Designing a minibinder against a Tse2 toxin domain

This site posed a mixed chemical problem: a binder had to cover greasy side chains, satisfy exposed backbone groups and accommodate nearby charges of both signs. The target was a Tse2 ADP-ribosyltransferase toxin domain-containing protein from Aspergillaceae. Structures, and every gain, loss or tie in binding, were computed rather than measured.

Target sequence: MHRFQMQPKSQLFDFEKQQGRYVRDSLVVSEGGLVFPKLSGSFPYSNGPVFRPNTCLMQELLRTDYDRYDEEVEGGYSPADPQVVSIKKGTEIPESLVLFREDSSRFSLQPSRPLLLDDFNNILDEFYSTSAILTNAADWMETHEYHNAFADNAEEVWIQH

Starting binder sequence: MVLSFIIKKERPYSAREFRRILEEEFRPLLEKYGSPKIEIYKHGRTILARIKVGKQRVFLLLEGRKLSVAIRAPSPEFMNEFIALLYRVFGAR

Modelled complex:
């Protein structure tokens, strides 16, 4: 499963307090600073990073976000180093996190109990450092060409029960 | 092992109903595997149940008619029995 991330580190943020940032890193945070898991069909949809199999939809989302990022940093400087975070099927999830399935091709890695936002980001980075592969986004796209992506309804790729 | 899936329920449940169901329908199964601990957190329309029994961990995330299930259990027997019970209690009929 794969996720586009603007930085090598997790930088999830409170949607209500920090407008104009990368929208897929936004969360709903309670007034006590706690992140509760959620499954709502409205934005922000999940209170944690979303992972998808390498499907046409995932490729479309990733490339759209990368193209927008690339256009915004046009100006001759090296941009921030956007990454694709990859977790392998069967990876052990730490007790502080839960991988919830939200539909056939959408999984979210959310708190297993209410967590402070900063604690959640730190826990995610610790998990990524031990159990994920971070690949430069441009390099990932070069080695995972769009025409080789699975169909959006290829359930045999991510059958988990 | 980690298993994640979703069940669409026939109807929404209140937190009180959900706790009652876990205590009445699920506790007998859980007690076969140790002394269960059930924690329930509610925030807005979302209910999270954390179940611990022995080395088994179950996370139930309830919102409206959707029940997302994540099971981390070394016992295949527990996995199979718990999933069967989930569908018996919450599955559409």
């Amino acid at each position: 499963m794969h996720r586009f991330q603007m930085q090598p580190k997790s930088q999830l943020f409170d949607f209500e307090k920090q407008q104009g940032r990368y929208v897929r890193d936004s969360l709903v945070v309670s007034e006590g600073g706690l992140v509760f898991p959620k499954l709502s069909g409205s934005f922000p949809y999940s209170n944690g990073p979303v992972f998808r199999p390498n499907t046409c939809l995932m490729q479309e989302l990733l490339r759209t976000d990368y193209d927008r990022y690339d256009e915004e940093v046009e100006g001759g400087y090296s941009p921030a180093d956007p990454q694709v975070v990859s977790i392998k099927k069967g990876t052990e999830i730490p007790e502080s996190l839960v991988l919830f399935r939200e539909d056939s091709s959408r999984f979210s890695l959310q708190p297993s109990r209410p967590l402070l936002l900063d604690d959640f980001n730190n826990i995610l980075d610790e998990f990524y450092s031990t159990s994920a592969i971070l690949t430069n986004a441009a390099d990932w796209m070069e080695t995972h060409e769009y025409h080789n992506a699975f169909a959006d309804n290829a359930e045999e790729v991510w059958i988990q029960h | 092992m980690v298993l994640s899936f979703i069940i669409k329920k026939e109807r929404p449940y209140s937190a009180r109903e959900f706790r009652r169901i876990l205590e009445e329908e699920f506790r007998p199964l859980l007690e076969k595997y140790g002394s269960p601990k059930i924690e329930i957190y509610k925030h807005g329309r979302t209910i999270l149940a954390r179940i611990k029994v022995g080395k088994q961990r179950v996370f139930l995330l309830l919102e409206g008619r959707k029940l997302s299930v994540a099971i981390r259990a070394p016992s295949p027997e527990f996995m199979n029995e718990f999933i069967a019970l989930l569908y018996r209690v919450f599955g559409a009929r």

The 93-residue minibinder presented its strands to the target's Val98–Glu102 strand and the loops around Phe36–Ser40, Glu92–Glu95 and Ser112–Pro114. Each trial edited the incumbent, the best design so far.

Trial 1. R50N, on the binder's strand 3, increased predicted affinity. Arg50 had hydrogen-bonded to the backbone of target Ser112 while lying against target Arg113. Asn50 kept the bond and left the arginine alone. A short, neutral amide probably did the same job without putting positive charges together. The edit was carried forward.

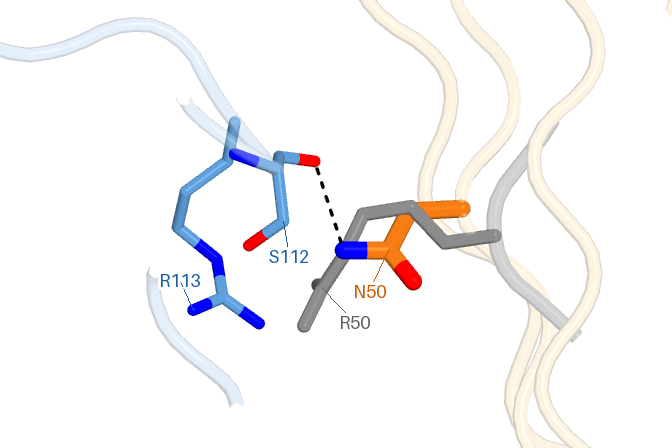
R50N near target Ser112 and Arg113, with the old side chain gray, the new one orange and target residues blue. In every panel, a dashed line is a polar contact in that particular model; some don't hold up in repeat predictions, and the text doesn't count them.

Trial 2. R57Y and F59R, both on strand 4, had a strongly negative predicted effect. Binder Arg57 had grazed target Glu95, and Phe59 had rested on target Val98 and Ser112. The variant could not be placed reliably. Forcing a charge against valine may have been costly, but neither edit was tested alone.

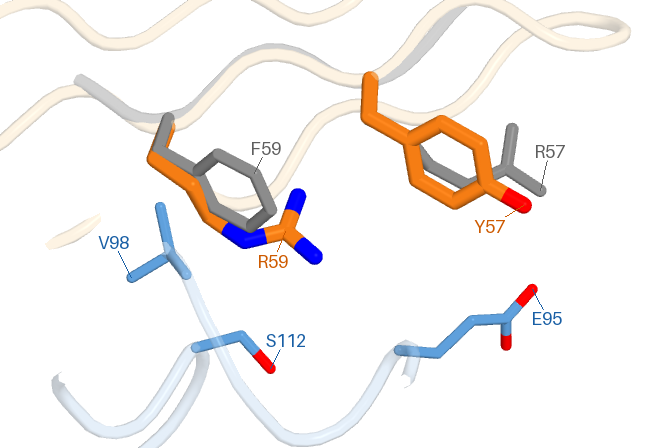
R57Y and F59R laid onto the earlier pose, near target Glu95, Val98 and Ser112.

Trial 3. S4A on strand 1 and F59Y on strand 4 were together expected to enhance affinity. Binder Ser4 had no consistent partner in the incumbent, and Ala4 only brushed target Leu99, Arg101 and Ile159. Tyr59 added target Phe100 to the Val98 and Ser112 contacts of Phe59. The binder also shifted, bringing its Ile6 against target Arg101 and Glu102 while giving up contacts elsewhere. The credit could not be divided, and both edits were kept.

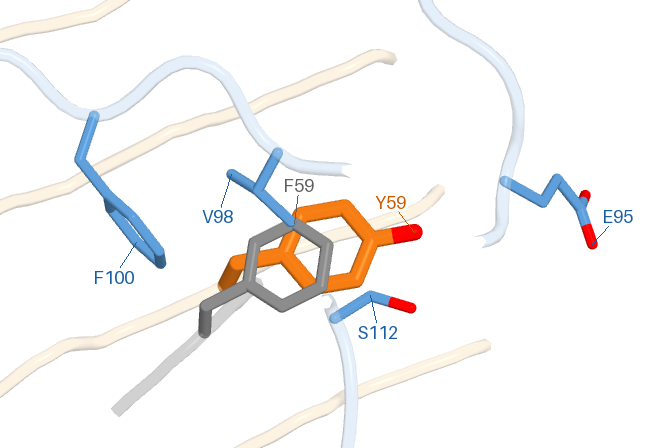
F59Y with target Glu95, Val98, Phe100 and Ser112.

Trial 4. H43Y on strand 2 and N50E on strand 3 gave a much weaker predicted binder. Binder His43 had leaned on target Phe36, and Asn50 had bonded to the target's Ser112 backbone. No dependable pose emerged, so whether the larger ring or the new charge was responsible remained open.

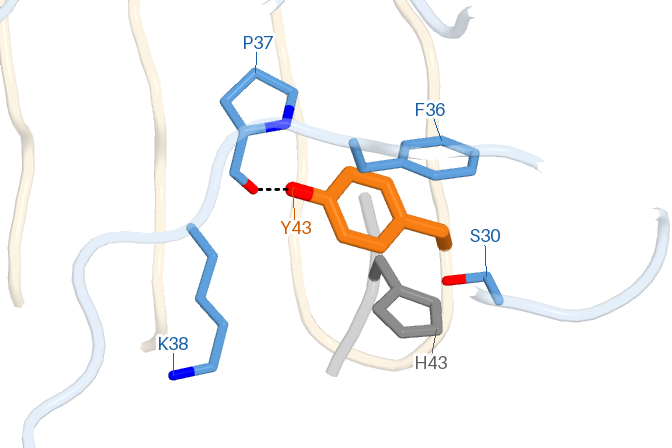
H43Y with target Ser30, Phe36, Pro37 and Lys38.

Trial 5. With Y41V on strand 2 and N50E, predicted affinity decreased sharply. Binder Tyr41 had covered target Arg113 and Pro114, whereas Val41 touched target Phe36 instead. Glu50 traded the Ser112 backbone bond for a salt bridge to Arg113, and binder Arg57 lost its bridge to target Glu95. The new ion pair evidently could not offset the losses.

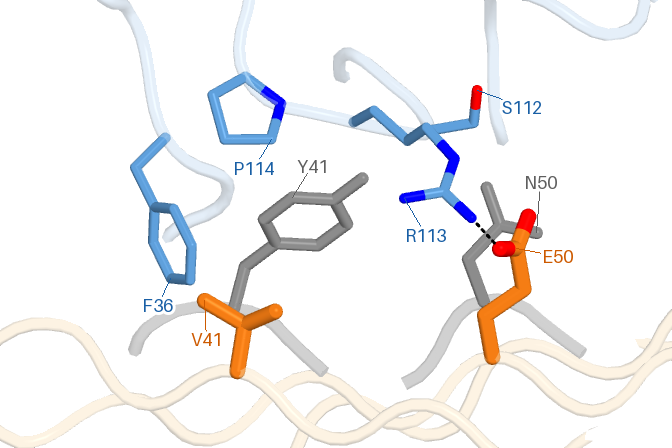
Y41V and N50E with target Phe36, Ser112, Arg113 and Pro114.

Trial 6. F5L on strand 1 and L61F on strand 4 were expected to hurt badly. Binder Phe5 had scarcely reached target Arg101, but Leu61 had nestled among target Pro37, Leu39 and Phe100. The variant's placement was uncertain. A rigid ring may have overfilled the leucine's niche, although F5L could also have contributed.

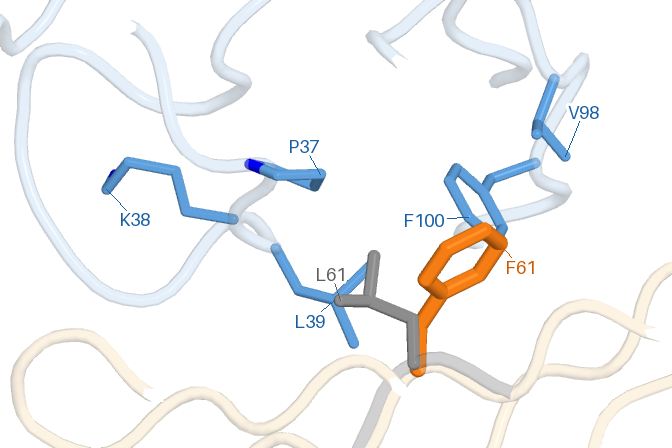
L61F laid onto the earlier pose, near target Pro37, Leu39, Val98 and Phe100.

Trial 7. Y59V left predicted affinity essentially unchanged. Binder Val59 held on to target Val98 but gave up Phe100 and Ser112. Among other rearrangements, binder Leu48 gained contact with target Arg113 and Pro114, perhaps compensating. An aromatic ring thus appeared dispensable here, though the incumbent retained Tyr59.

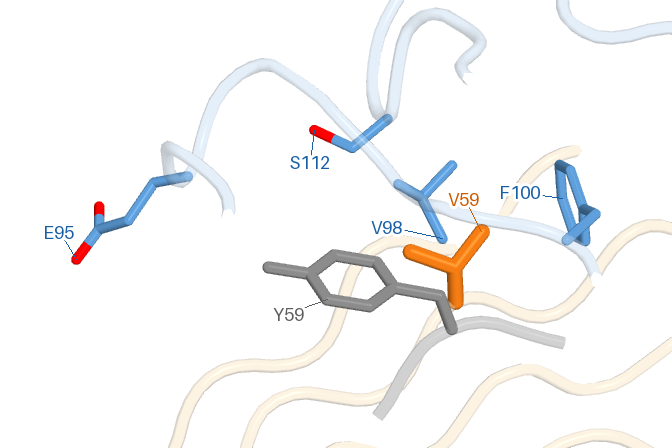
Y59V with target Glu95, Val98, Phe100 and Ser112.

Trial 8. T46R, on strand 3, was expected to reduce affinity greatly. Binder Thr46 had only skimmed target Pro37 and Lys38. Arg46 lay against both and against Phe36, hydrogen-bonding to the Phe36 and Pro37 backbone. However, binder Tyr59 lost target Phe100, and binder Ile6 lost target Arg101 and Glu102. The long side chain may have won local contacts at the expense of the wider fit.

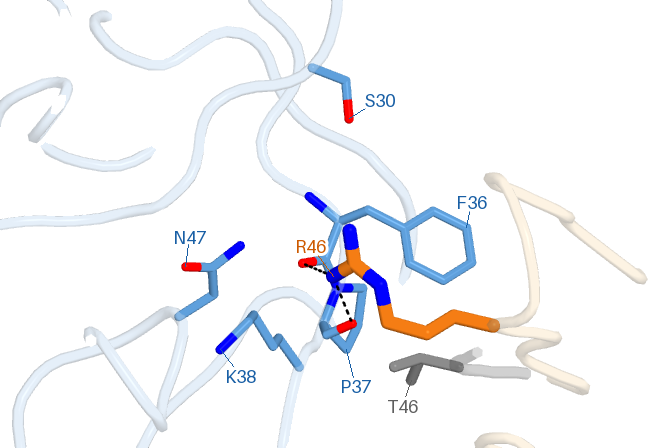
T46R with target Ser30, Phe36, Pro37, Lys38 and Asn47.

Trial 9. For H43D, the predicted effect was strongly negative. Like the histidine, binder Asp43 touched target Phe36, but the pose moved. Despite new polar contacts, the same Ile6 and Tyr59 packing was lost as in trial 8. A carboxylate, which is costly to strip of water, was plausibly a poor neighbour for the phenyl ring.

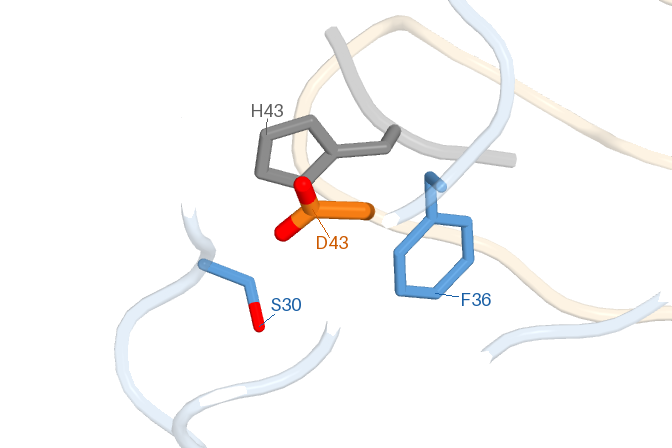
H43D with target Ser30 and Phe36.

Trial 10. R72E, on strand 5, decreased predicted affinity. Binder Arg72 had rested on target Ile93 and hydrogen-bonded to the backbone of Ile93, Pro94 and Leu97. Glu72 made only glancing contact with Ile93. Glutamate cannot donate hydrogen bonds to backbone carbonyls, which probably explained the loss, even though binder Lys52 gained a salt bridge to target Glu95.

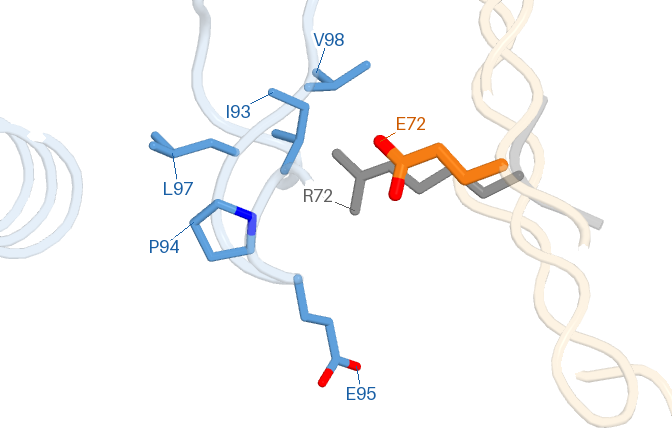
R72E with target Ile93, Pro94, Glu95, Leu97 and Val98.

Trial 11. H43E with N50R was expected to make a weaker binder. Binder Glu43 still met target Phe36. Arg50 preserved the bond to the target's Ser112 backbone but put a positive charge beside target Arg113, which lost its salt bridge to binder Glu39. The result agreed with trials 1 and 9, without separating the edits.

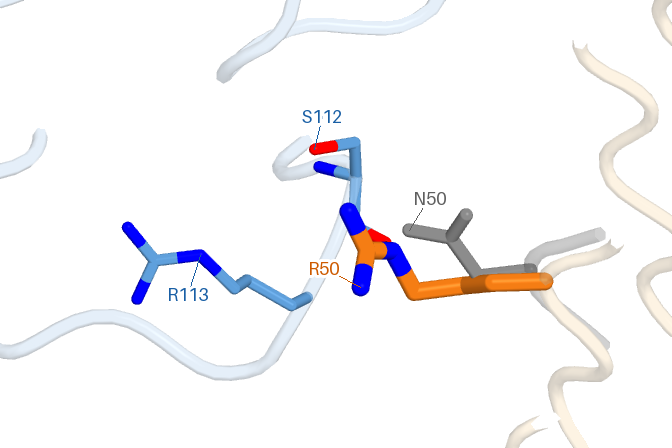
N50R with target Ser112 and Arg113.

Trial 12. Y41R brought a large decrease in predicted affinity. The binder's Tyr41 had lain across target Arg113 and Pro114, and the variant had no trustworthy pose. Aromatic faces pair well with arginine and proline, so losing the ring probably mattered, with charge repulsion a possible further cost.

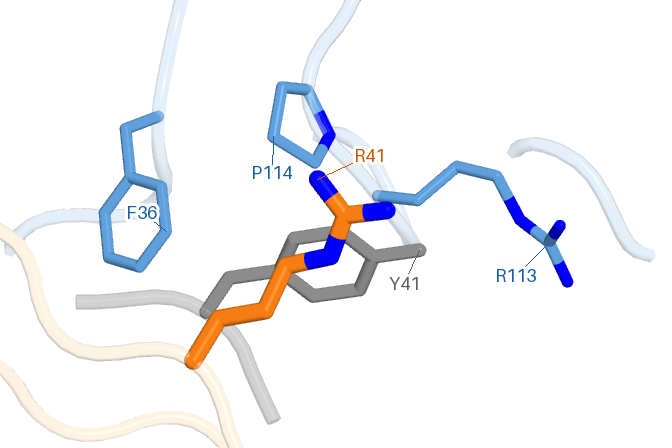
Y41R with target Phe36, Arg113 and Pro114.

Trial 13. A4K was expected to hurt considerably. Binder Ala4 had made only faint contacts, whereas Lys4 formed a salt bridge with target Glu102, touched target Leu39 and bonded to its backbone. The pose shifted, however, separating binder Ile6 from target Arg101 and Glu102, and binder Glu39 from target Arg113. Making room for lysine seemed to cost more than it returned.

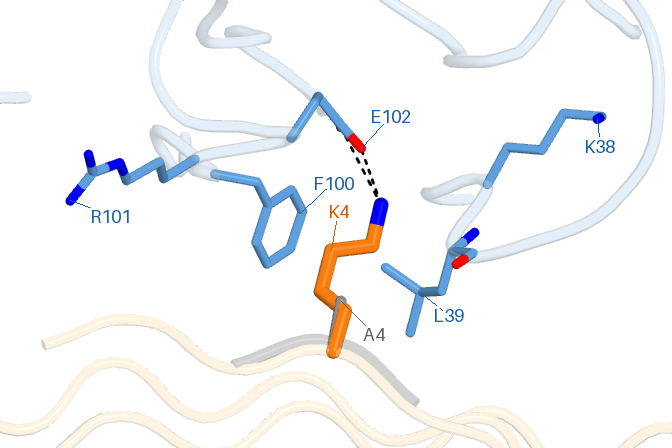
A4K with the old binder laid onto the new pose, near target Leu39, Phe100, Arg101 and Glu102.

Trial 14. Y59A and E63D, both on strand 4, were expected to reduce affinity substantially. Binder Ala59 still reached target Val98 and Phe100, but not Ser112. Asp63 stayed against target Leu39 without the backbone hydrogen bond that Glu63 had made, and binder Arg72 lost its bond to target Leu97. Valine had been tolerated at 59, but alanine might have been too small, aspartate too short, or both.

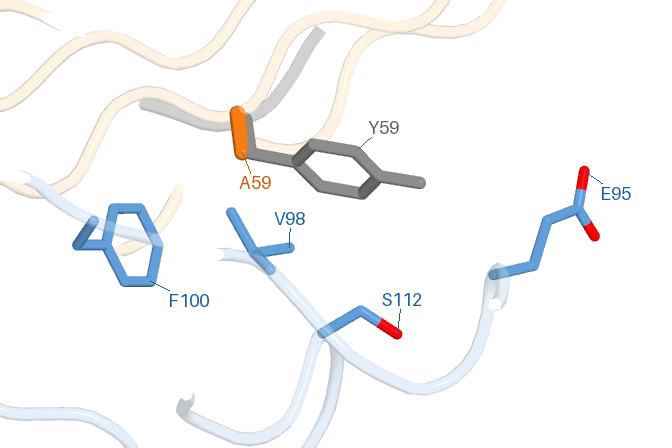
Y59A with target Glu95, Val98, Phe100 and Ser112.

Trial 15. Y41E had a large negative predicted effect. Glutamate might have paired with target Arg113, yet no credible pose replaced the one in which binder Tyr41 covered Arg113 and Pro114. Since both charges had now fared badly, the position appeared to depend on the ring's broad surface.

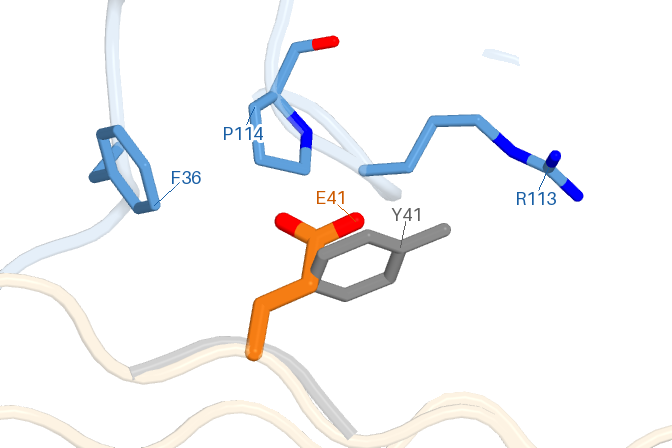
Y41E laid onto the earlier pose, near target Phe36, Arg113 and Pro114.

Trial 16. After L61Y and E63H, the design was expected to be a far weaker binder. Binder Leu61 had fitted against target Pro37, Leu39 and Phe100, with Glu63 bonding to the Leu39 backbone. The new arrangement could not be modelled with confidence. As in trial 6, crowding by a ring at 61 was plausible, but a second edit clouded the inference.

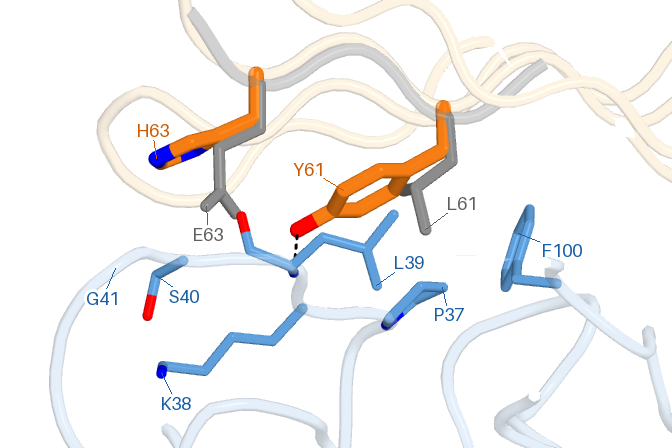
L61Y and E63H with target Pro37, Lys38, Leu39, Ser40 and Phe100.

Trial 17. V2T on strand 1 and S68A on strand 5 had a positive predicted effect. Binder Val2 had lacked a stable partner, while Thr2 touched and hydrogen-bonded to target Gln160. Ala68 gave up serine's bond to the target's Arg101 backbone, kept contact with Leu39 and added Phe100. A hydroxyl beside an amide and a methyl beside greasy residues both made chemical sense, though neither was isolated. Both edits entered the incumbent.

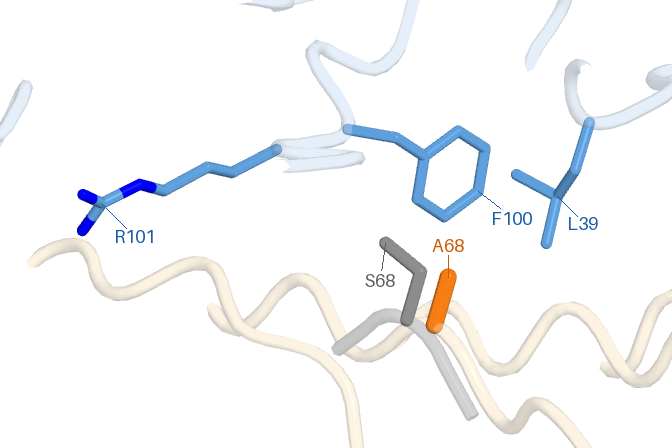
S68A with target Leu39, Phe100 and Arg101.

Trial 18. Y41V with N50T decreased predicted affinity steeply. Binder Val41 kept only target Phe36 from the tyrosine's Phe36, Arg113 and Pro114 contacts. Thr50 hardly reached target Ser112 and lacked the asparagine's backbone bond. Both shorter side chains apparently fell short of this loop, and their separate costs were unknown.

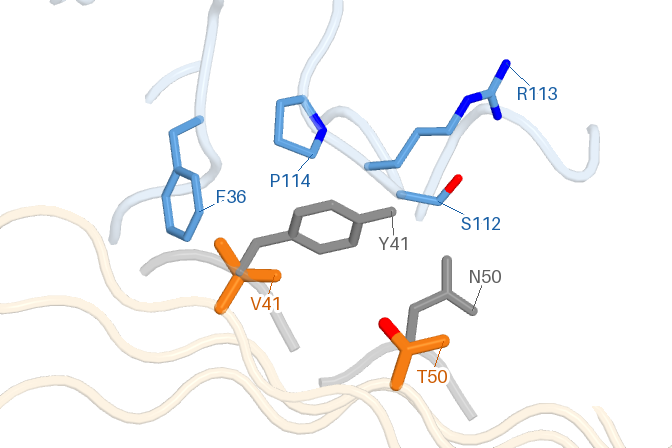
Y41V and N50T with target Phe36, Ser112, Arg113 and Pro114.

The best design came from trial 17 and carried V2T, S4A, R50N, F59Y and S68A. Its interface was modelled with confidence, and its predicted affinity was far above the start's.

Final binder sequence: MTLAFIIKKERPYSAREFRRILEEEFRPLLEKYGSPKIEIYKHGRTILANIKVGKQRVYLLLEGRKLAVAIRAPSPEFMNEFIALLYRVFGAR

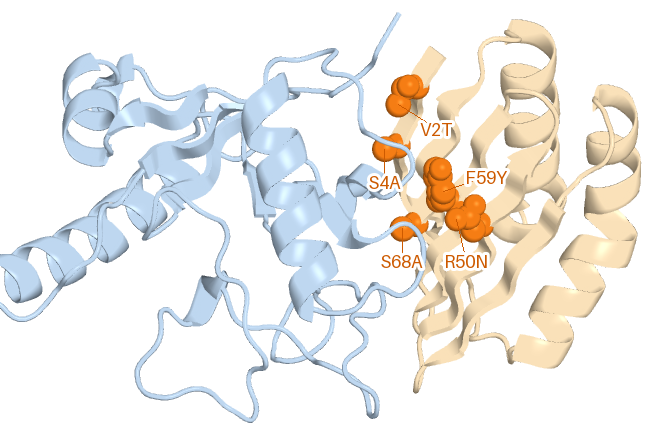
The final complex, with the target pale blue, the binder pale orange and side chains that differ from the start as orange spheres.

The predictions favored a closely fitted nonpolar centre: binder Leu48, Leu61, Ala68 and Ala70 over target Pro37, Leu39 and Phe100, with tyrosine or valine at 59 against target Val98. Beside it, they favored an aromatic binder Tyr41 over target Arg113 and Pro114, His43 against target Phe36, and small residues at 4 and 46.

Around that centre, the favored polar side chains reached the target's backbone: neutral Asn50 to Ser112, Glu63 to Leu39, and Arg72 to the Ile93 loop, where it finally formed a salt bridge with Glu92. Binder Arg57 paired with target Glu95, and Thr2 with target Gln160.

The predictions argued against charges at binder position 41, acids at 43 and 72, arginine at 50 and long basic side chains at 4 and 46. Less certainly, because the edits came in pairs, they disfavored rings at 61 and shortening at 63. A new salt bridge was not expected to repay the loss of existing packing and backbone bonds.